Mutations in a minibinder against cellulose synthase operon protein D

The target is cellulose synthase operon protein D from Alcaligenaceae, or possibly one domain of it: MFPPVISIESTMSNDPRYTAYLESQRRAAQWTVFLRAVAQALQSRLDVDELRQTMRAAGMQAAQELALPECETLADIEAAANRHWSQMGWGCVALSEQPDCLRISHAYAPFAEAFGAEPPDWLGSFLEGVYQQWFLLLGAGNALLVRFEGRDENGILNYRFGR

The starting design is a 93-residue minibinder: GPPAAAAVRLYRRRRGYVVVRFLAPERRPGRPPRWSIDEVSVFDDEAEARRARERAVARDEARGYVEVDPSDPEPRGNRRFLELLVRLLTLAD

Modelled complex:
Amino acid sequence: MFPPVISIESTMSNDPRYTAYLESQRRAAQWTVFLRAVAQALQSRLDVDELRQTMRAAGMQAAQELALPECETLADIEAAANRHWSQMGWGCVALSEQPDCLRISHAYAPFAEAFGAEPPDWLGSFLEGVYQQWFLLLGAGNALLVRFEGRDENGILNYRFGR
Amino acid sequence: GPPAAAAVRLYRRRRGYVVVRFLAPERRPGRPPRWSIDEVSVFDDEAEARRARERAVARDEARGYVEVDPSDPEPRGNRRFLELLVRLLTLAD
């Protein structure tokens, strides 16, 4: 769930959405030591390209478990994806058509909550796999690819879908 | 089993030609076909591309279907995903 971007001090302590946000933070914190240890162990065994490939494969697996309904338009896909993301507390996505690609902007993925303040960039390939698999299941074939383009200063993860 | 419908279309790029085979693998009585892109082939030569398309159509017809146009029948004020896919596949390199 996304809390609103507003000042939220004492009135937020009575808000059920704020209570749910705090519980989500505590659940992420209980996993942080384990997930950081797993990430460090993987980095000691795999190079960065292998790490990215592993995350992409994990994302493709996750997308199969996160079924999308039939979608006809970009708006349908965005809405369906955001129902999953909202239910999971994994932020939200915006799809924006560009002259040479579809831009996929994913905000508030909980990598920092789970992996610490500086999550490794190779974790971003997880969503690369999710979006690739969803588009494949929606009929896109394999000629167009989702590529991770990086995290911006606001923590938004940007991907492009194209040739 | 065989697809419920298939279509093979030829598109022109700034350089070259793209032949795209679309499949609808499941019959959907009373509903439009749900198209998937099955194969994409690229050619420098138009005559070669047209021959490849005709061969693919002939193979699909031998399997007992009639080629259909997977056109976009309804504008909705936002981009249909299939139209986006075709646009991205047909952009110049």

All structures and effects on binding described here are computed predictions, not laboratory measurements.

The first candidate mutates binder Phe81 to Lys and Leu89 to Gln, and ranks worse than the start. Phe81, on the binder's second helix, lies against target Ile77, Phe135, Leu138, Ala140 and Phe161. In the altered pose, lysine instead pairs with target Glu70, probably a poor exchange for that hydrophobic contact. Gln89 still meets target Leu144 but loses a backbone hydrogen bond to Arg163.

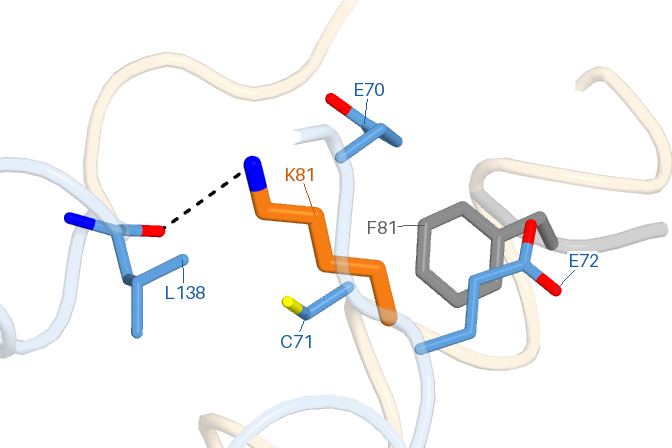
Phe81 to Lys near target Glu70 and Leu138, with the old binder superimposed on the new pose, the old side chain gray, the new orange and target residues blue. Throughout, dashed lines are the polar contacts of just the one model drawn; only those that persist from model to model count as bonds in the text.

Combining Phe81 to Arg with Leu91 to Pro is predicted to be severely damaging, and the binder cannot be placed reliably. Arginine plausibly suits the target's hydrophobic patch badly, while proline may distort the helix end that hydrogen-bonds to target Arg163.

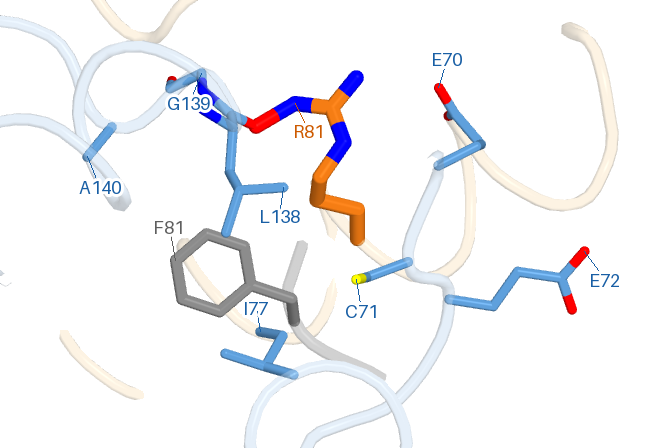
Phe81 to Arg beside target Ile77, Leu138 and Ala140.

Arg34 to Lys with Arg87 to Ile ranks far worse, leaving no dependable structure. The original arginines form salt bridges with target Glu70 and Glu97, respectively. Lysine shortens the first side chain and isoleucine removes the second charge, so either could contribute.

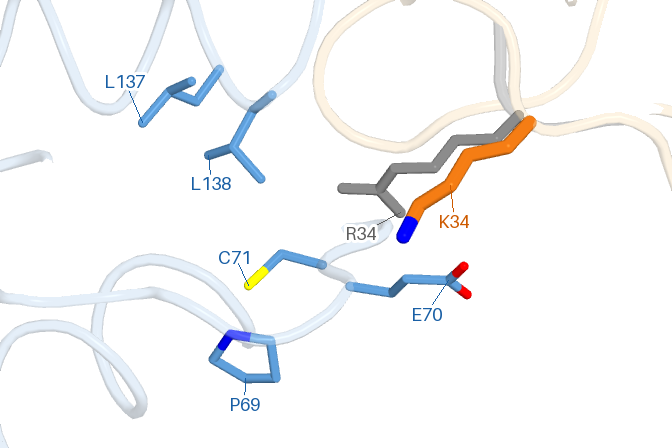
Arg34 to Lys, superimposed on the earlier pose, near target Glu70 and Leu137.

The calculation strongly disfavors Phe81 to Tyr with Asp93 to Phe, and the binding geometry becomes uncertain. Tyrosine's hydroxyl may be hard to bury among nonpolar residues, and Phe93 cannot reproduce the aspartate's salt bridge to target Arg163.

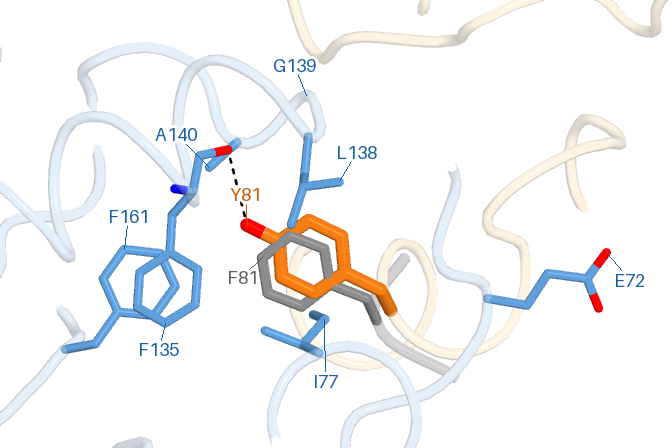
Phe81 to Tyr among target Ile77, Phe135, Leu138 and Phe161.

With Arg34 to His and Leu89 to Arg, the modelled interface deteriorates. His34 trades the salt bridge with target Glu70 for a hydrogen bond to the backbone of target Leu137. Arg89 lies against target Ala143 and Leu144, but the backbone bond to Arg163 disappears, perhaps because like charges repel.

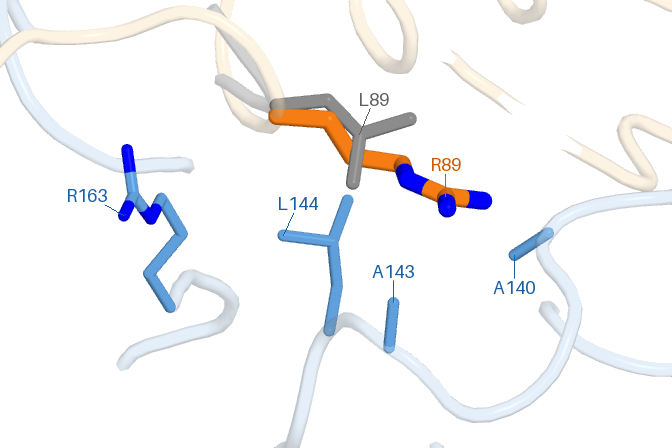
Leu89 to Arg beside target Ala143, Leu144 and Arg163.

Pairing Asn78 to Ala with Leu89 to Arg is predicted to be highly deleterious. No trustworthy complex emerges, and since binder Asn78 has no consistent target partner, the contacts do not explain the larger loss.

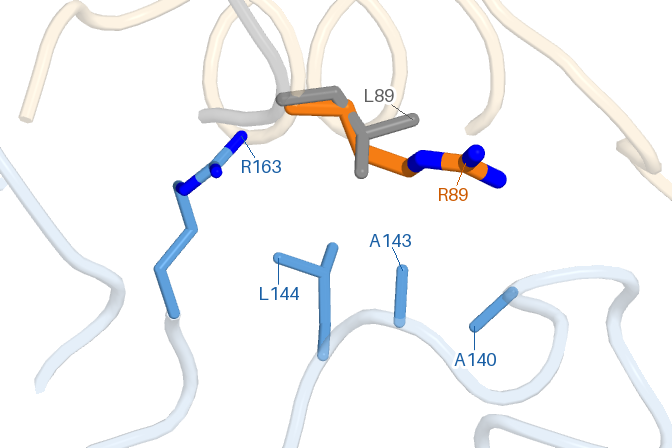
Leu89 to Arg with target Ala140, Leu144 and Arg163.

Asp60 to Ser with Leu88 to Ile is predicted to be beneficial, and both mutations enter the best design so far. Position 60, on the first helix, makes no lasting target contact in either form. Ile88 retains target Cys101 and Leu144 and exchanges Phe161 for Asp100, while binder Arg87 loses its hydrogen bonds to the target backbone. The branched isoleucine may fit this surface better, although its contribution is not isolated.

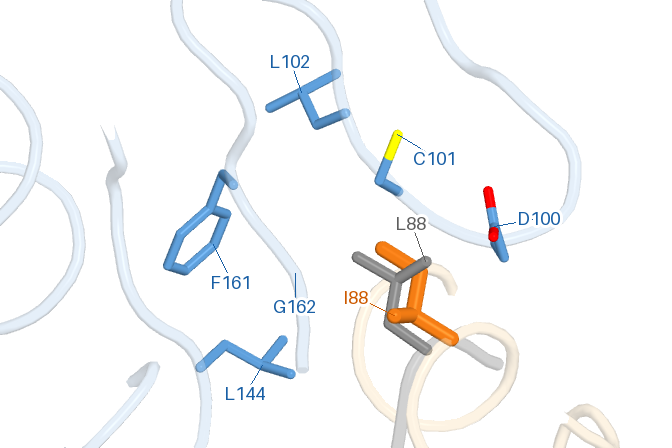
Leu88 to Ile among target Asp100, Cys101, Leu144 and Phe161.

On this new background, Pro32 to Arg with Ser36 to Ala ranks worse. Position 32 has no regular partner before or after, and alanine rests on target Gly139 just as serine does, so the contacts offer no explanation.

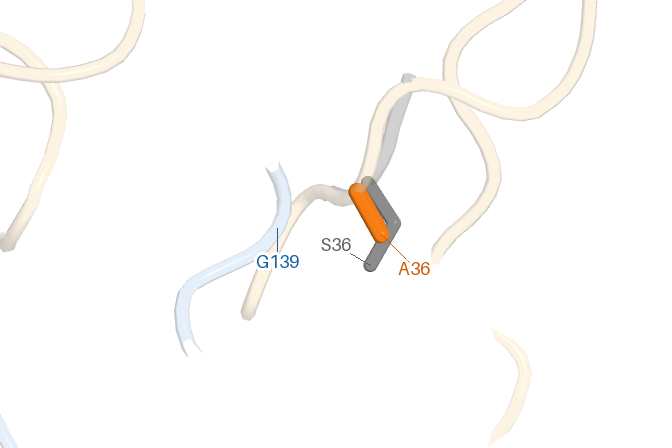
Ser36 to Ala against target Gly139.

The candidate carrying Phe81 to Leu and Ile88 to Glu is heavily disfavored, and its position on the target is unresolved. Leucine may fill the phenylalanine's site incompletely, while glutamate would bring negative charge close to target Asp100 and the nonpolar Leu144.

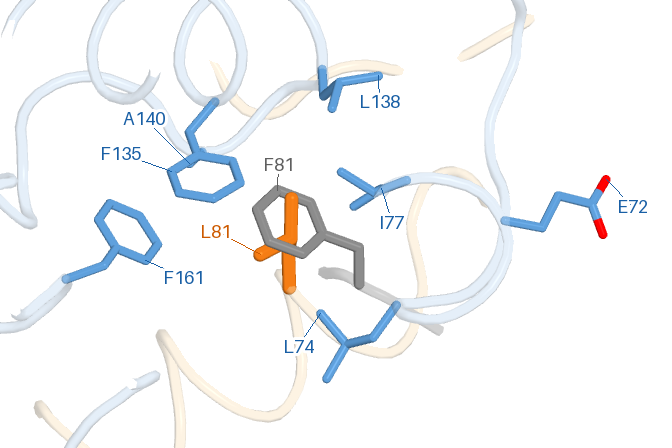
Phe81 to Leu among target Leu74, Ile77, Phe135 and Leu138.

Leu84 to Val with Asp93 to Asn ranks far below the best design so far. Valine still contacts target Leu74 and Glu97, residue 93 only grazes target Arg163 in either form, and binder Arg87 even recovers its hydrogen bonds. These contacts leave the decline unexplained.

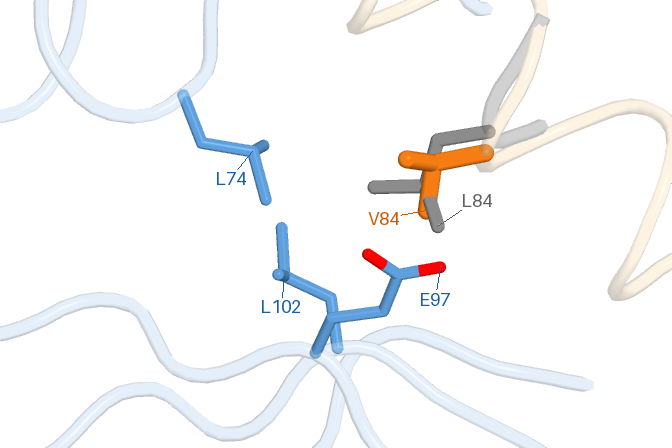
Leu84 to Val near target Leu74, Glu97 and Leu102.

After Arg13 to Lys and Ile88 to Gln, the modelled interface deteriorates sharply. Lys13 no longer approaches the like charge of target Arg163, which ought to help. However, Gln88 keeps only target Cys101, losing Asp100 and Leu144, and binder Phe81 parts from target Ala140. Reduced hydrophobic contact is a plausible cause.

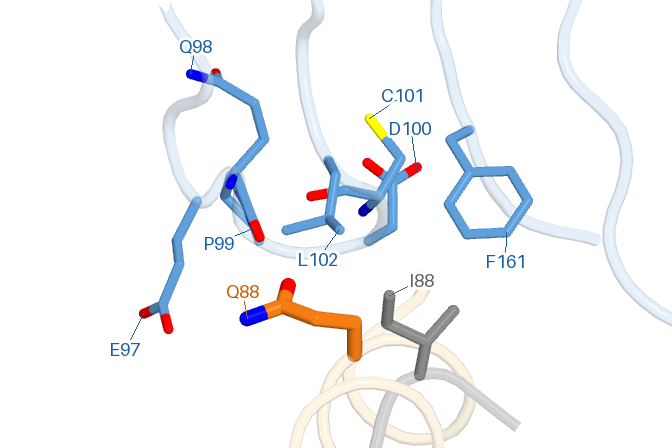
Ile88 to Gln beside target Asp100, Cys101 and Phe161.

Val42 to Asp with Leu91 to Glu is predicted to be advantageous, and both are carried forward into the best design so far. Val42, on the third strand, has no stable partner, whereas aspartate forms a salt bridge with target Arg163. Glu91 gives up the leucine's contacts, merely brushing target Pro99, and binder Leu89 takes over the backbone bond to Arg163. The new charge pair is the likeliest benefit, though neither mutation is tested alone.

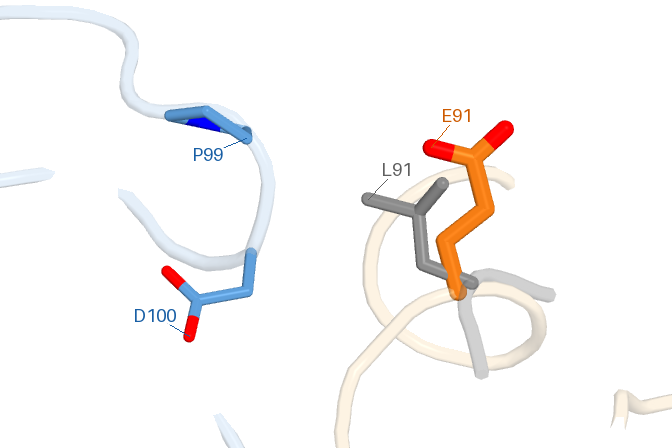
Leu91 to Glu beside target Pro99 and Asp100.

Arg28 to Asp with Leu84 to Ser is predicted to be neutral and is not retained. The binder loop loses a salt bridge to target Glu70, and serine replaces leucine's contacts with target Leu74 and Glu97 by a hydrogen bond to Glu97, which may compensate.

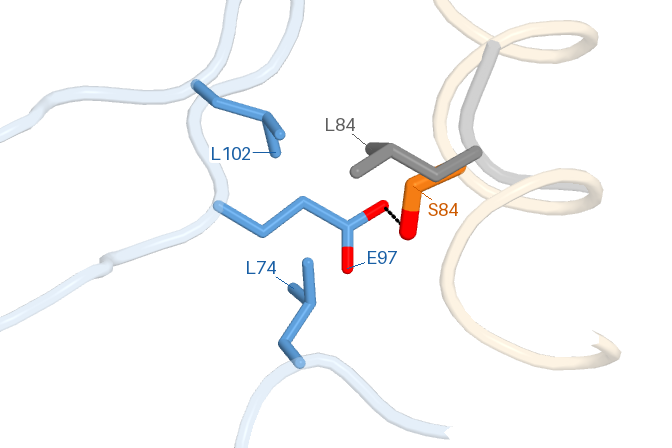
Leu84 to Ser near target Leu74 and Glu97.

The combination of Arg28 to Pro and Arg87 to Pro ranks about level with the best design so far, which stays unchanged. Their salt bridges to target Glu70 and Glu97 vanish, but binder Arg27 now pairs with Glu70 and binder Leu85 reaches target Leu102. These replacements may offset the losses, despite proline's usual cost in a helix.

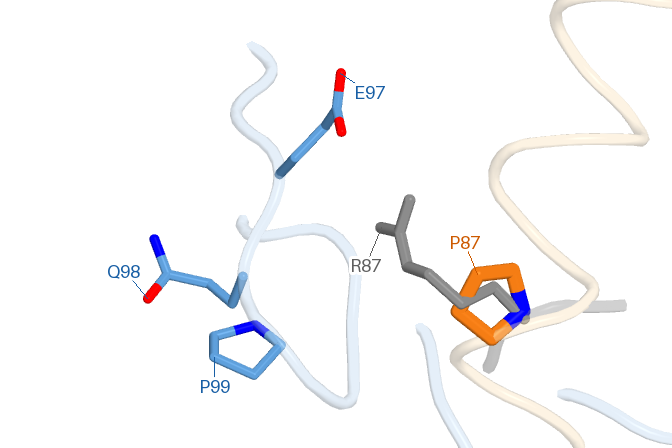
Arg87 to Pro alongside target Glu97, Gln98 and Pro99.

Mutating Phe81 to Val and Leu89 to Ala is predicted to be very damaging. Valine preserves the backbone bond to target Glu72 and the contact with Ile77, but lies by Cys71 and Thr73 instead of Phe135 and Leu138. Alanine keeps its backbone bond to target Arg163 yet loses Leu144. The backbone bonds apparently cannot make up for the smaller side chains.

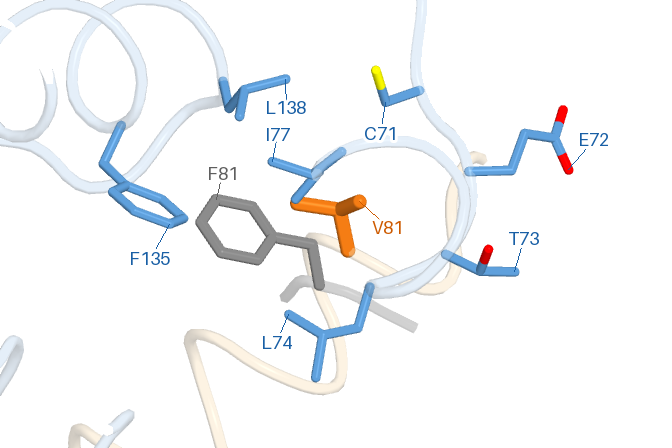
Phe81 to Val among target Glu72, Ile77, Phe135 and Leu138.

Ile88 to Asp with Leu89 to Tyr ranks much worse. Both original residues contact target Leu144, whereas neither replacement holds a partner in the shifted pose, and binder Phe81 loses its backbone bond to target Glu72. Repulsion from target Asp100 and the bulk of tyrosine may together displace the helix.

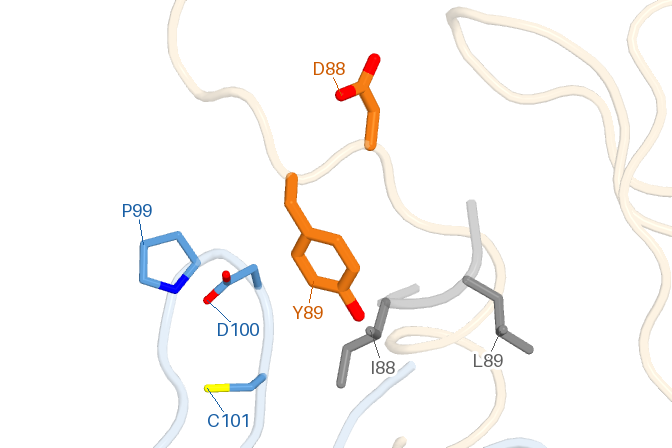
Ile88 to Asp and Leu89 to Tyr near target Pro99, Asp100 and Cys101, with the old binder superimposed on the new pose.

Asp42 to Gln with Leu84 to Phe is strongly disfavored by the calculation. Uncharged glutamine loses the salt bridge to target Arg163, which also loses its backbone bond with binder Leu89 and its contact with binder Ala92. Phe84 keeps target Leu74 and Glu97 and adds Leu102. The loosening around Arg163 thus seems the likelier cause, although crowding by the ring cannot be excluded.

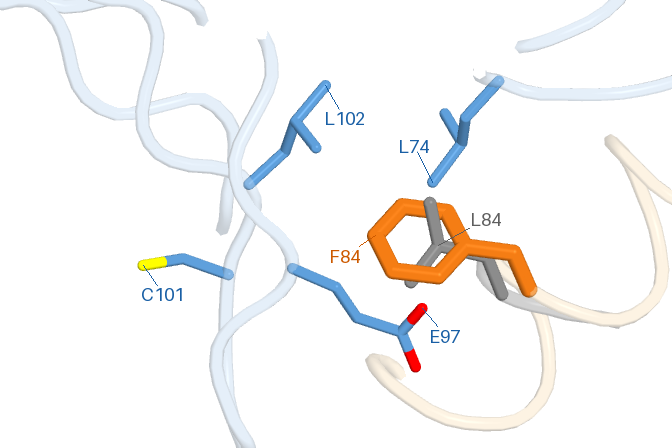
Leu84 to Phe among target Leu74, Glu97 and Leu102.

The best design overall carries Val42 to Asp, Asp60 to Ser, Leu88 to Ile and Leu91 to Glu, and ranks far better than the start, with a confidently predicted interface: GPPAAAAVRLYRRRRGYVVVRFLAPERRPGRPPRWSIDEVSDFDDEAEARRARERAVARSEARGYVEVDPSDPEPRGNRRFLELLVRILTEAD

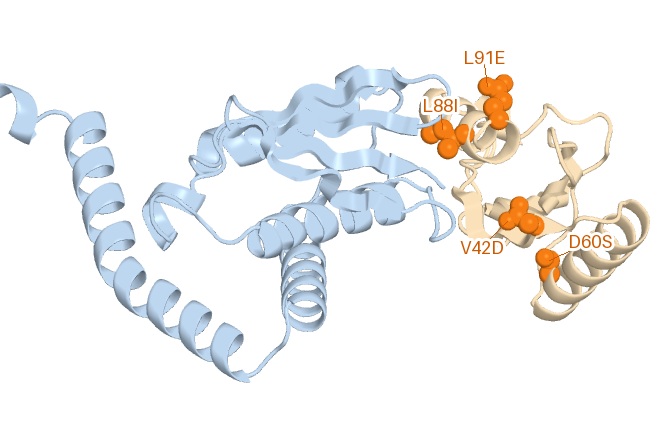
The final complex, with the target pale blue, the binder pale orange and the mutated side chains as orange spheres.

The predictions favor a binder whose second helix presents a hydrophobic face, although paired mutations make each positional preference an inference. Phenylalanine is preferred at binder position 81, against target Ile77, Phe135 and Leu138, while binder Leu85, Ile88 and Leu89 supply aliphatic side chains around target Leu144. Around this core, the favored design places acidic Asp42 opposite target Arg163, keeps basic Arg34 opposite target Glu70, and hydrogen-bonds the backbones of Ile37 and Phe81 to target Gly139 and Glu72, respectively.

Binder Arg28 and Arg87 appear replaceable in some settings, and position 84 is predicted to tolerate serine in one pairing, though candidates with valine or phenylalanine there fare badly. The calculations argue against replacing Phe81 even conservatively, putting polar or acidic residues at position 88, exchanging Leu89 for a small, polar, charged or aromatic residue, and removing the negative charge at position 42.